User: The target is a bacterial L,D-TPase catalytic domain-containing protein.

Target sequence: MWAGWLVLCSVFLGFLSARASAMPLRQWFEPQPSSYRLEVSKRARVMHLWQQDQLLRTFRVALGKQPNGTKQYRGDRRTPVGRYYIGDKRPSRRFHKFLALTYPNLSDAERGLSQNLIDQELWADILFAHLERTLPPQNTLLGGGVGIHGYGGRIELPIDWTEGCIAVSDQDIDYLYEILPVGTPVDIREE

Starting minibinder sequence: MKFRFFFRIYKNPKEFYLRVARILRRRKRRALPPSKNPEDREEIIRKFERRMKLLKEFFEELKR

Modelled complex:
Amino acid sequence: MWAGWLVLCSVFLGFLSARASAMPLRQWFEPQPSSYRLEVSKRARVMHLWQQDQLLRTFRVALGKQPNGTKQYRGDRRTPVGRYYIGDKRPSRRFHKFLALTYPNLSDAERGLSQNLIDQELWADILFAHLERTLPPQNTLLGGGVGIHGYGGRIELPIDWTEGCIAVSDQDIDYLYEILPVGTPVDIREE
Amino acid sequence: MKFRFFFRIYKNPKEFYLRVARILRRRKRRALPPSKNPEDREEIIRKFERRMKLLKEFFEELKR
């Protein structure tokens, strides 16, 4: 017995702009909004979870042991400043759960190139990771292994204790891990 | 995002595009001579084509 069900998804092309631009098709086809994003204030030690334009939840965070300034190189214990994405999700024996960020980003890569920490081919690899929203090379002089993670059962003292990651409680990382897909934007600001 | 702050050795977006395209084409040429692994060659070609498309889209964004 054959049952063919044709589900018609309406694609509306009525948003034609009078001005043809280089990217009109992308502006005409918006997915239904349900996406999450994270905003981190390093100064305030808080992270905000948004869905579209609605603030859903605020988390307290701990930062790298060198809390001021953006990460510049491997081992500097700084939490990076800039726009990143969740590039991978994994359980962690050490940290309970780990949401890997797409560090280094384009700004990090340009700085690294200008300081001869990376070459043009490695810079190109980072460029394409950013454009593809995948993890860039994690083992360069710029460093890597930056993410959002739990305490892994440690006592939650109000101090910055990481090597550059963003720490939240184990309960909070369980929640974030459950709902946040790979590709979720993470905006980290000094302020 | 300002172009000159990303690429201190490149003078303009066109030079950036041409240089990155050269890197991608060189990687493709290294993979295209006869190979015993047809699946690997096809994956390299698909990766090259995807990245050339992304480079073009990014270059158009930089020109705005």

Advisor: Nothing here has been measured in a lab, and all structures and effects on binding are a model's predictions.

User: What does Arg51Lys do to the binder?

Advisor: Predicted binding is essentially unchanged. Arg51, in the binder's third helix, lies against the target's Phe128 and forms a salt bridge with its Glu132. Lysine keeps both contacts, as it also offers a long hydrocarbon stem ending in a positive charge. The starting design remains the current lead.

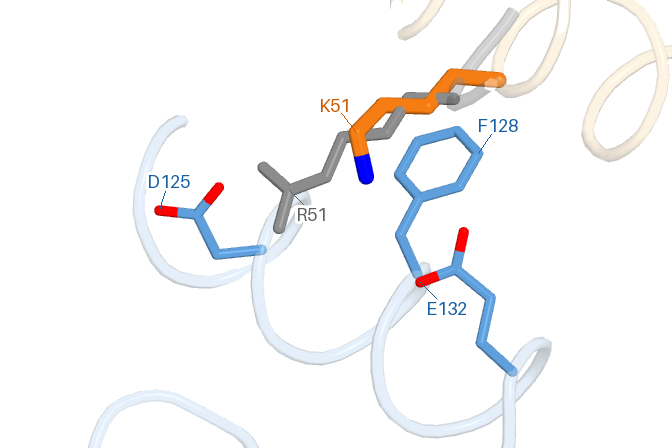
Arg51Lys is shown near the target's Asp125, Phe128 and Glu132, with the old side chain gray, the new one orange and target residues blue. The close-ups each come from a single predicted structure, whose polar contacts are dashed; the text follows the consensus of the predictions, so the two can differ.

User: What about Phe5Glu + Ile9Phe + Arg27Met?

Advisor: Predicted binding is improved, and this variant becomes the current lead. In the binder's first helix, Phe5 only grazes the target's Glu110, whereas Glu5 pairs with its Arg83. Ile9 has no steady contact, but the larger Phe9 reaches the target's Ser107 and Glu110. In the second helix, Met27 gives up arginine's salt bridges to the target's Glu121 and Asp125 and simply rests against Glu121.

The binder also shifts position. Its Tyr10 gains a hydrogen bond to the target's Glu110, its Arg19 and Ile23 meet the target's Trp123, and its Arg51 loses the bridge to Glu132. With so much moving, no single change can take the credit.

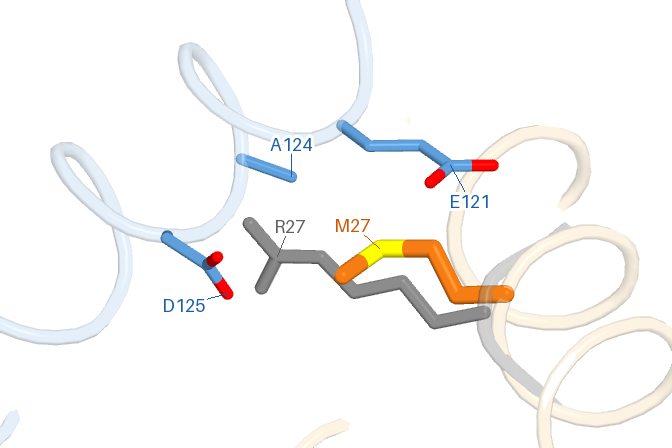
Arg27Met is shown near the target's Glu121, Ala124 and Asp125, with the old binder superimposed on the new pose.

User: How does Lys2Ile + Phe9Arg + Arg26Glu fare?

Advisor: It leaves predicted binding about the same, so the current lead stays. Near the binder's N terminus, Ile2 settles against the target's His130, where lysine makes only glancing contacts nearby. The binder's Phe3 and Phe6 also gain contacts, with the target's Leu131 and Glu110 respectively.

On the other side, Arg9 loses most of phenylalanine's contact, and the binder's Glu5 parts from Arg83. Glu26, in the second helix, loses arginine's hydrogen bond to the target's Gln120 and salt bridge to its Glu121. Gains and losses may cancel.

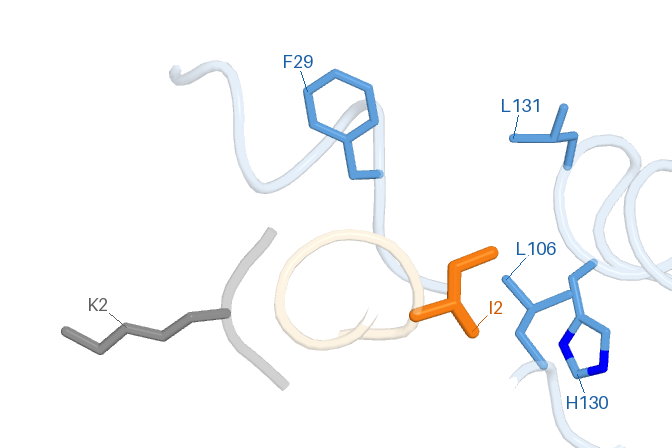
Lys2Ile is shown near the target's Phe29, Leu106, His130 and Leu131, with the old binder superimposed on the new pose.

User: And Arg50His?

Advisor: There is no real difference in predicted binding, and the change is not kept. In the binder's third helix, Arg50's salt bridge to the target's Glu132 becomes a hydrogen bond from histidine, which suggests that a full positive charge is optional here. Elsewhere, the binder's Glu61 meets the target's Arg26, while the binder's Arg64 comes near that same positive residue.

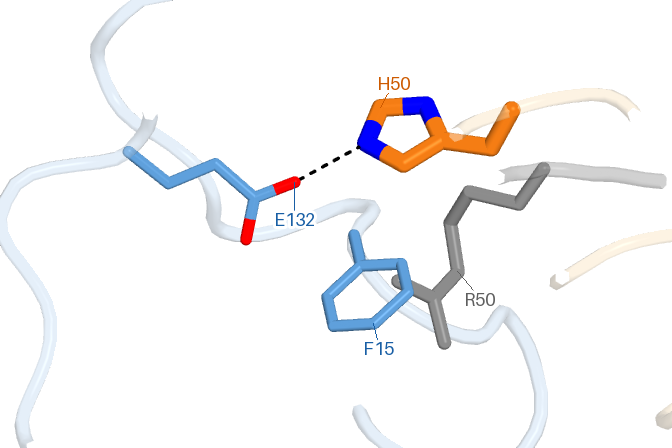
Arg50His is shown with the target's Phe15 and Glu132.

User: What happens with Phe16Met + Leu24Trp + Arg51Thr?

Advisor: Predicted binding is sharply reduced, and the binder can no longer be placed reliably. In the current lead, Phe16 and Leu24 of the second helix cover a hydrophobic patch, the first against the target's Trp123 and Leu127, the second against its Phe128. The binder's Arg51 also leans on Phe128 and now bridges to the target's Asp125.

Methionine removes an aromatic ring, tryptophan may crowd Phe128, and threonine is short and uncharged. Any of these could be responsible, and all are dropped.

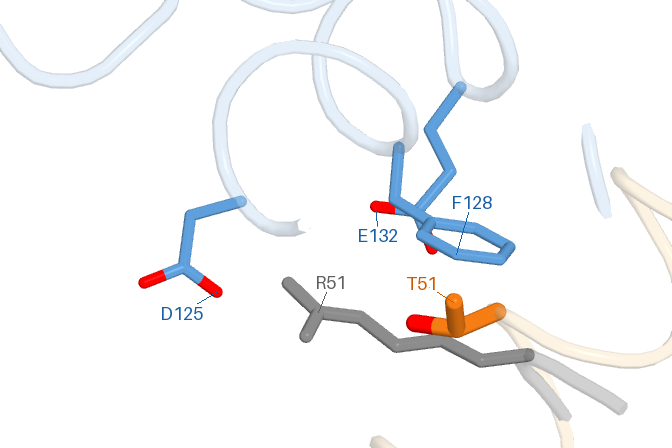
Arg51Thr is shown near the target's Asp125, Phe128 and Glu132, with the variant superimposed on the earlier pose.

User: What does Phe58Leu do?

Advisor: This one improves predicted binding and becomes the current lead. Phe58, in the binder's third helix, touches the target's Leu25 and Leu131. Leucine keeps Leu25 and exchanges Leu131 for the target's Phe29, so a smaller hydrophobic side chain may fit this spot more comfortably.

The gain comes despite the loss of three binder contacts: Glu5 with the target's Arg83, Phe9 with its Ser107, and Phe16 with its Leu127. Those pairings therefore seem dispensable.

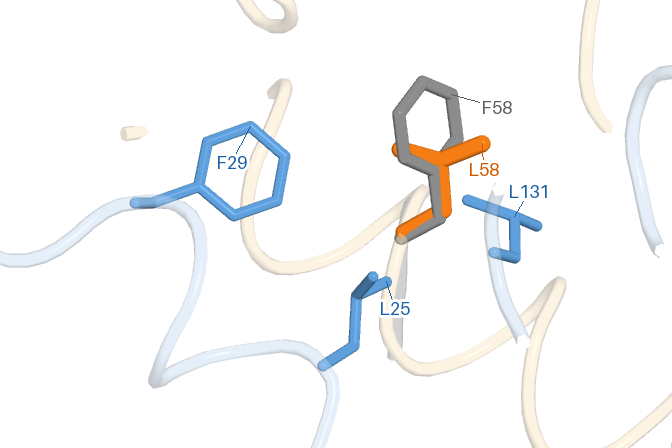
Phe58Leu is shown near the target's Leu25, Phe29 and Leu131, with the old binder superimposed on the new pose.

User: Does Arg4Lys make a difference?

Advisor: Predicted binding is effectively unchanged. Either side chain reaches from the binder's first helix to lie against the target's Phe29, so lysine appears to supply a similar surface. The current lead keeps arginine.

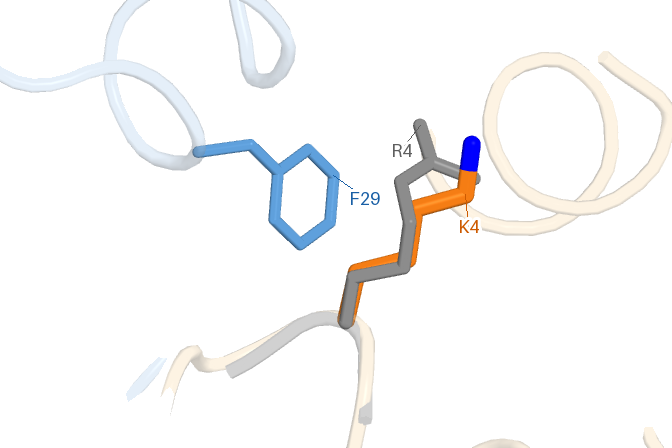
Arg4Lys is shown beside the target's Phe29.

User: How about Lys2Arg + Arg8Glu + Arg50His?

Advisor: Together they leave predicted binding about where it is, and none is adopted. The binder's Lys2 only brushes the target's Arg83, and Arg2 has no steady partner. Position 8, in the first helix, makes no lasting contact with either charge. His50 again replaces the salt bridge to the target's Glu132 with a hydrogen bond.

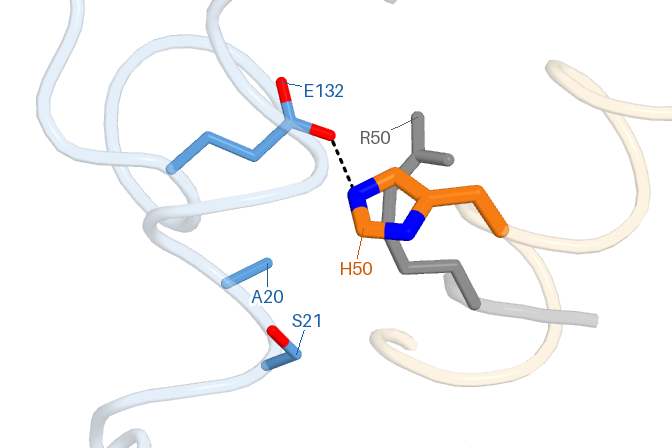
Arg50His is shown with the target's Ala20, Ser21 and Glu132.

User: What is the effect of Arg46Glu?

Advisor: Predicted binding holds steady, and so the current lead stands. Position 46, in the binder's third helix, has no consistent target contact before or after, which probably explains why reversing its charge is tolerated. The binder's Arg51 regains a salt bridge to the target's Glu132, without evident benefit.

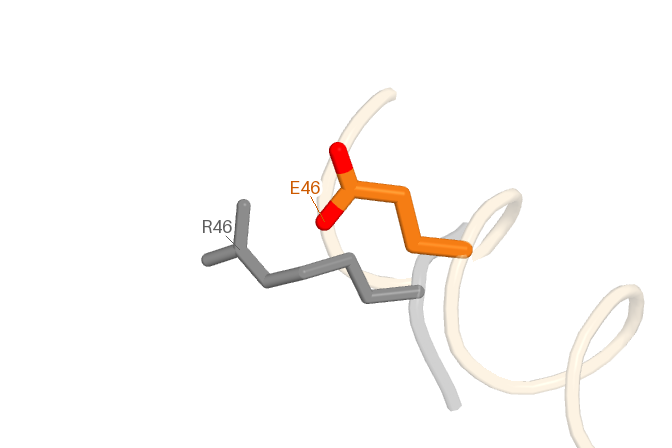
Arg46Glu is shown with no target residue close enough to draw.

User: And Arg26Gln + Arg51Tyr + Arg64Tyr?

Advisor: Predicted binding is reduced, so the variant is set aside. The binder's Gln26 loses arginine's bonds to the target's Gln120 and Glu121, only skimming the latter. Tyr51 still lies against the target's Phe128 but cannot form the salt bridge to its Asp125. At the binder's C terminus, Tyr64 removes a positive charge near the target's Arg26 and makes no steady contact. The binder's Leu54 also picks up the target's Trp28.

Since the earlier variant with Glu26 loses the same bonds without an overall cost, position 51 is a plausible cause, though it is not isolated.

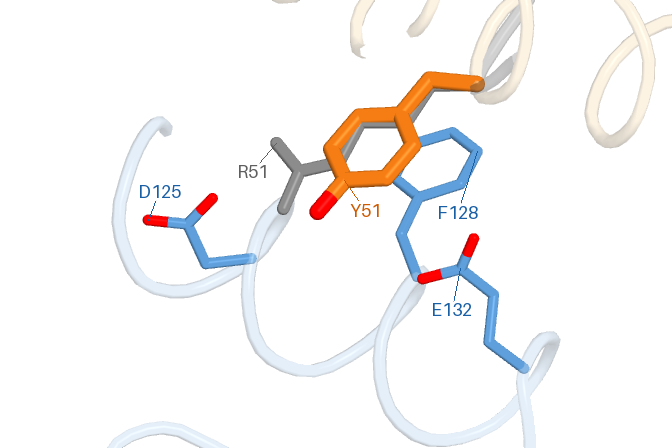
Arg51Tyr is shown near the target's Asp125, Phe128 and Glu132, with the old binder superimposed on the new pose.

User: What comes of Arg8Glu + Arg30Lys + Pro33Ala?

Advisor: The result is much the same predicted binding, with no new lead. Binder position 8 and loop position 33 have no steady target contact in either form. In the second helix, Lys30 both rests against the target's Glu121 and forms a salt bridge with it, just as arginine does. The bridge from the binder's Arg51 to the target's Glu132 also reappears.

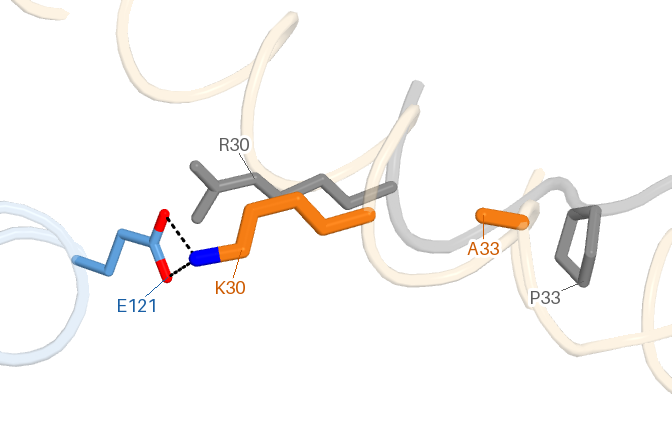
Arg30Lys + Pro33Ala is shown with the target's Glu121.

User: What about Arg30Lys alone?

Advisor: Predicted binding is again about unchanged. Lysine preserves the close contact and the charge pairing with the target's Glu121, so either long, positive side chain seems to serve. Arg30 stays in the current lead.

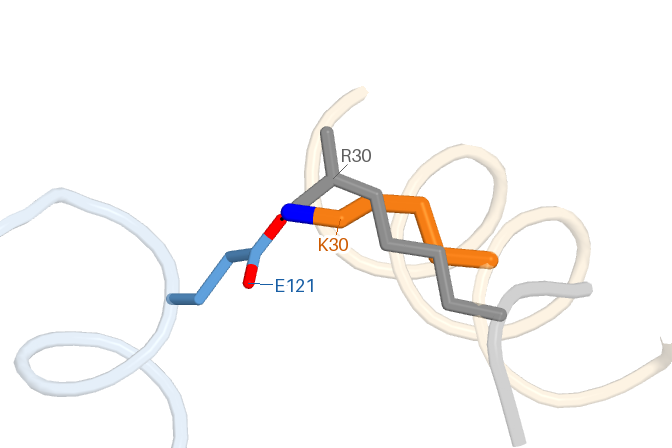
Arg30Lys is shown beside the target's Glu121.

User: How does Leu55Asn fare?

Advisor: It greatly reduces predicted binding and is discarded. Leu55, in the binder's third helix, sits against the target's Phe128, and with asparagine there no dependable binding arrangement emerges. A polar amide probably suits that aromatic surface poorly, and asparagine may also weaken the helix. As this is a lone change, the loss traces to position 55.

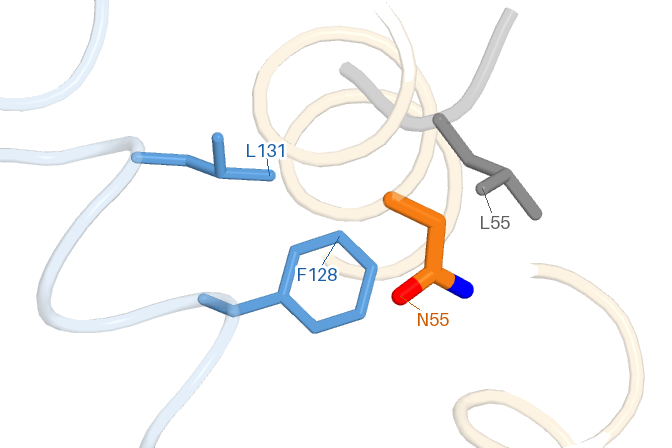
Leu55Asn is shown near the target's Phe128 and Leu131, with the variant superimposed on the earlier pose.

User: What does Arg26Asn + Leu54Ser + Leu58Glu do?

Advisor: Predicted binding drops steeply, leaving the binder's position uncertain, and the current lead is retained. In that lead, the binder's Arg26 bonds to the target's Gln120 and Glu121. Along the third helix, Leu54 contacts the target's Phe128, Leu131 and Glu132, while Leu58 contacts its Leu25 and Phe29.

Putting a small polar group and a negative charge against this largely hydrophobic surface is the likeliest cause, although the three changes cannot be separated.

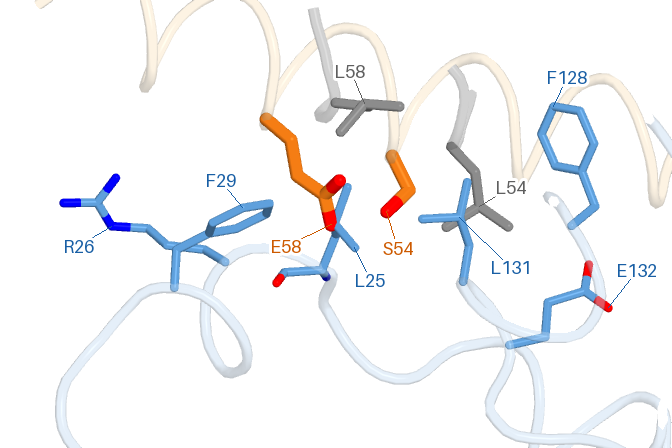
Leu54Ser + Leu58Glu is shown near the target's Leu25, Arg26, Phe29, Phe128, Leu131 and Glu132, with the variant superimposed on the earlier pose.

User: And Arg50His + Arg51Lys + Leu55Ile?

Advisor: This combination reduces predicted binding and is not carried forward. The binder's His50 now hardly reaches the target's Glu132. Lys51 stays against the target's Phe128 but switches its salt bridge from Asp125 to Glu132, and Ile55 keeps leucine's contact with Phe128.

The first two changes are each neutral alone in earlier designs, so suspicion falls on isoleucine, whose branch near the backbone may fit less well. The contacts do not settle this, and the combination itself could be at fault.

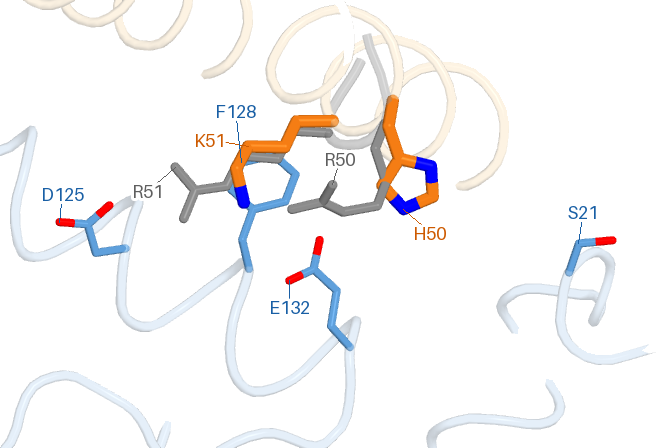
Arg50His + Arg51Lys is shown with the target's Ser21, Asp125, Phe128 and Glu132.

User: What does Arg50His alone do to the current lead?

Advisor: Predicted binding is practically unchanged, and arginine stays. Histidine once more hydrogen-bonds to the target's Glu132 in place of the salt bridge, so this change alone does not account for the previous variant's decline.

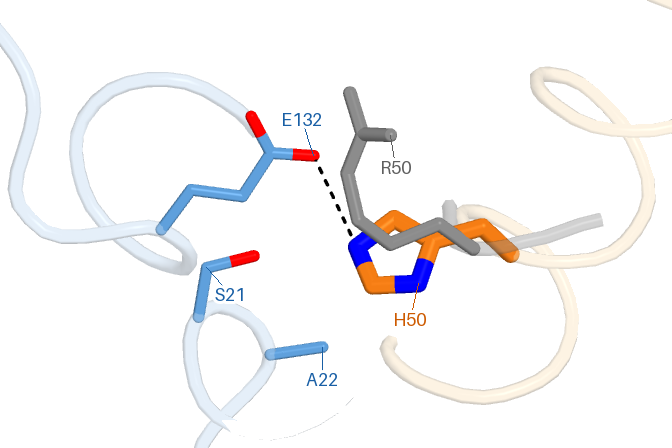
Arg50His is shown with the target's Ser21, Ala22 and Glu132.

User: Which design is best overall?

Advisor: It is the current lead, carrying Phe5Glu + Ile9Phe + Arg27Met + Phe58Leu. Its predicted binding is greatly improved over the start, and its interface is modelled with confidence.

Final sequence: MKFREFFRFYKNPKEFYLRVARILRRMKRRALPPSKNPEDREEIIRKFERRMKLLKELFEELKR

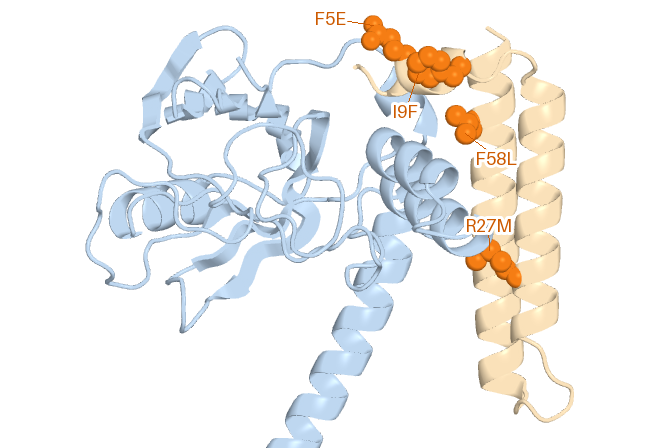
The final complex is shown with the target pale blue, the binder pale orange and the side chains that differ from the start as orange spheres.

User: What does this target want from a binder?

Advisor: The predictions favor hydrophobic coverage from all three binder helices. Phe3, Phe6 and Phe7 gather around the target's Leu106. Phe16, Val20 and Ile23 cover its Trp123, while Val20, Leu24, Leu54 and Leu55 surround its Phe128. The firmest evidence comes from single changes: binder position 55 strongly favors leucine over asparagine, and position 58, facing the target's Leu25 and Phe29, favors leucine over phenylalanine.

Around this core, the binder meets the target's acidic residues: Tyr10 pairs with Glu110, Arg26 and Arg30 with Glu121, Arg51 with Asp125, and Arg50 with Glu132. These positions allow some latitude, with lysine tolerated at 30 and, in the starting design, at 51, and histidine at 50. Extra salt bridges do not reliably help, and reversing the charge at binder positions 8 or 46 has little effect.

The predictions argue against a polar side chain at binder position 55. Less directly, because the changes come in groups, they also argue against polar residues at 54 and 58, added bulk at 24, and loss of the ring at 16 or the positive charge at 51.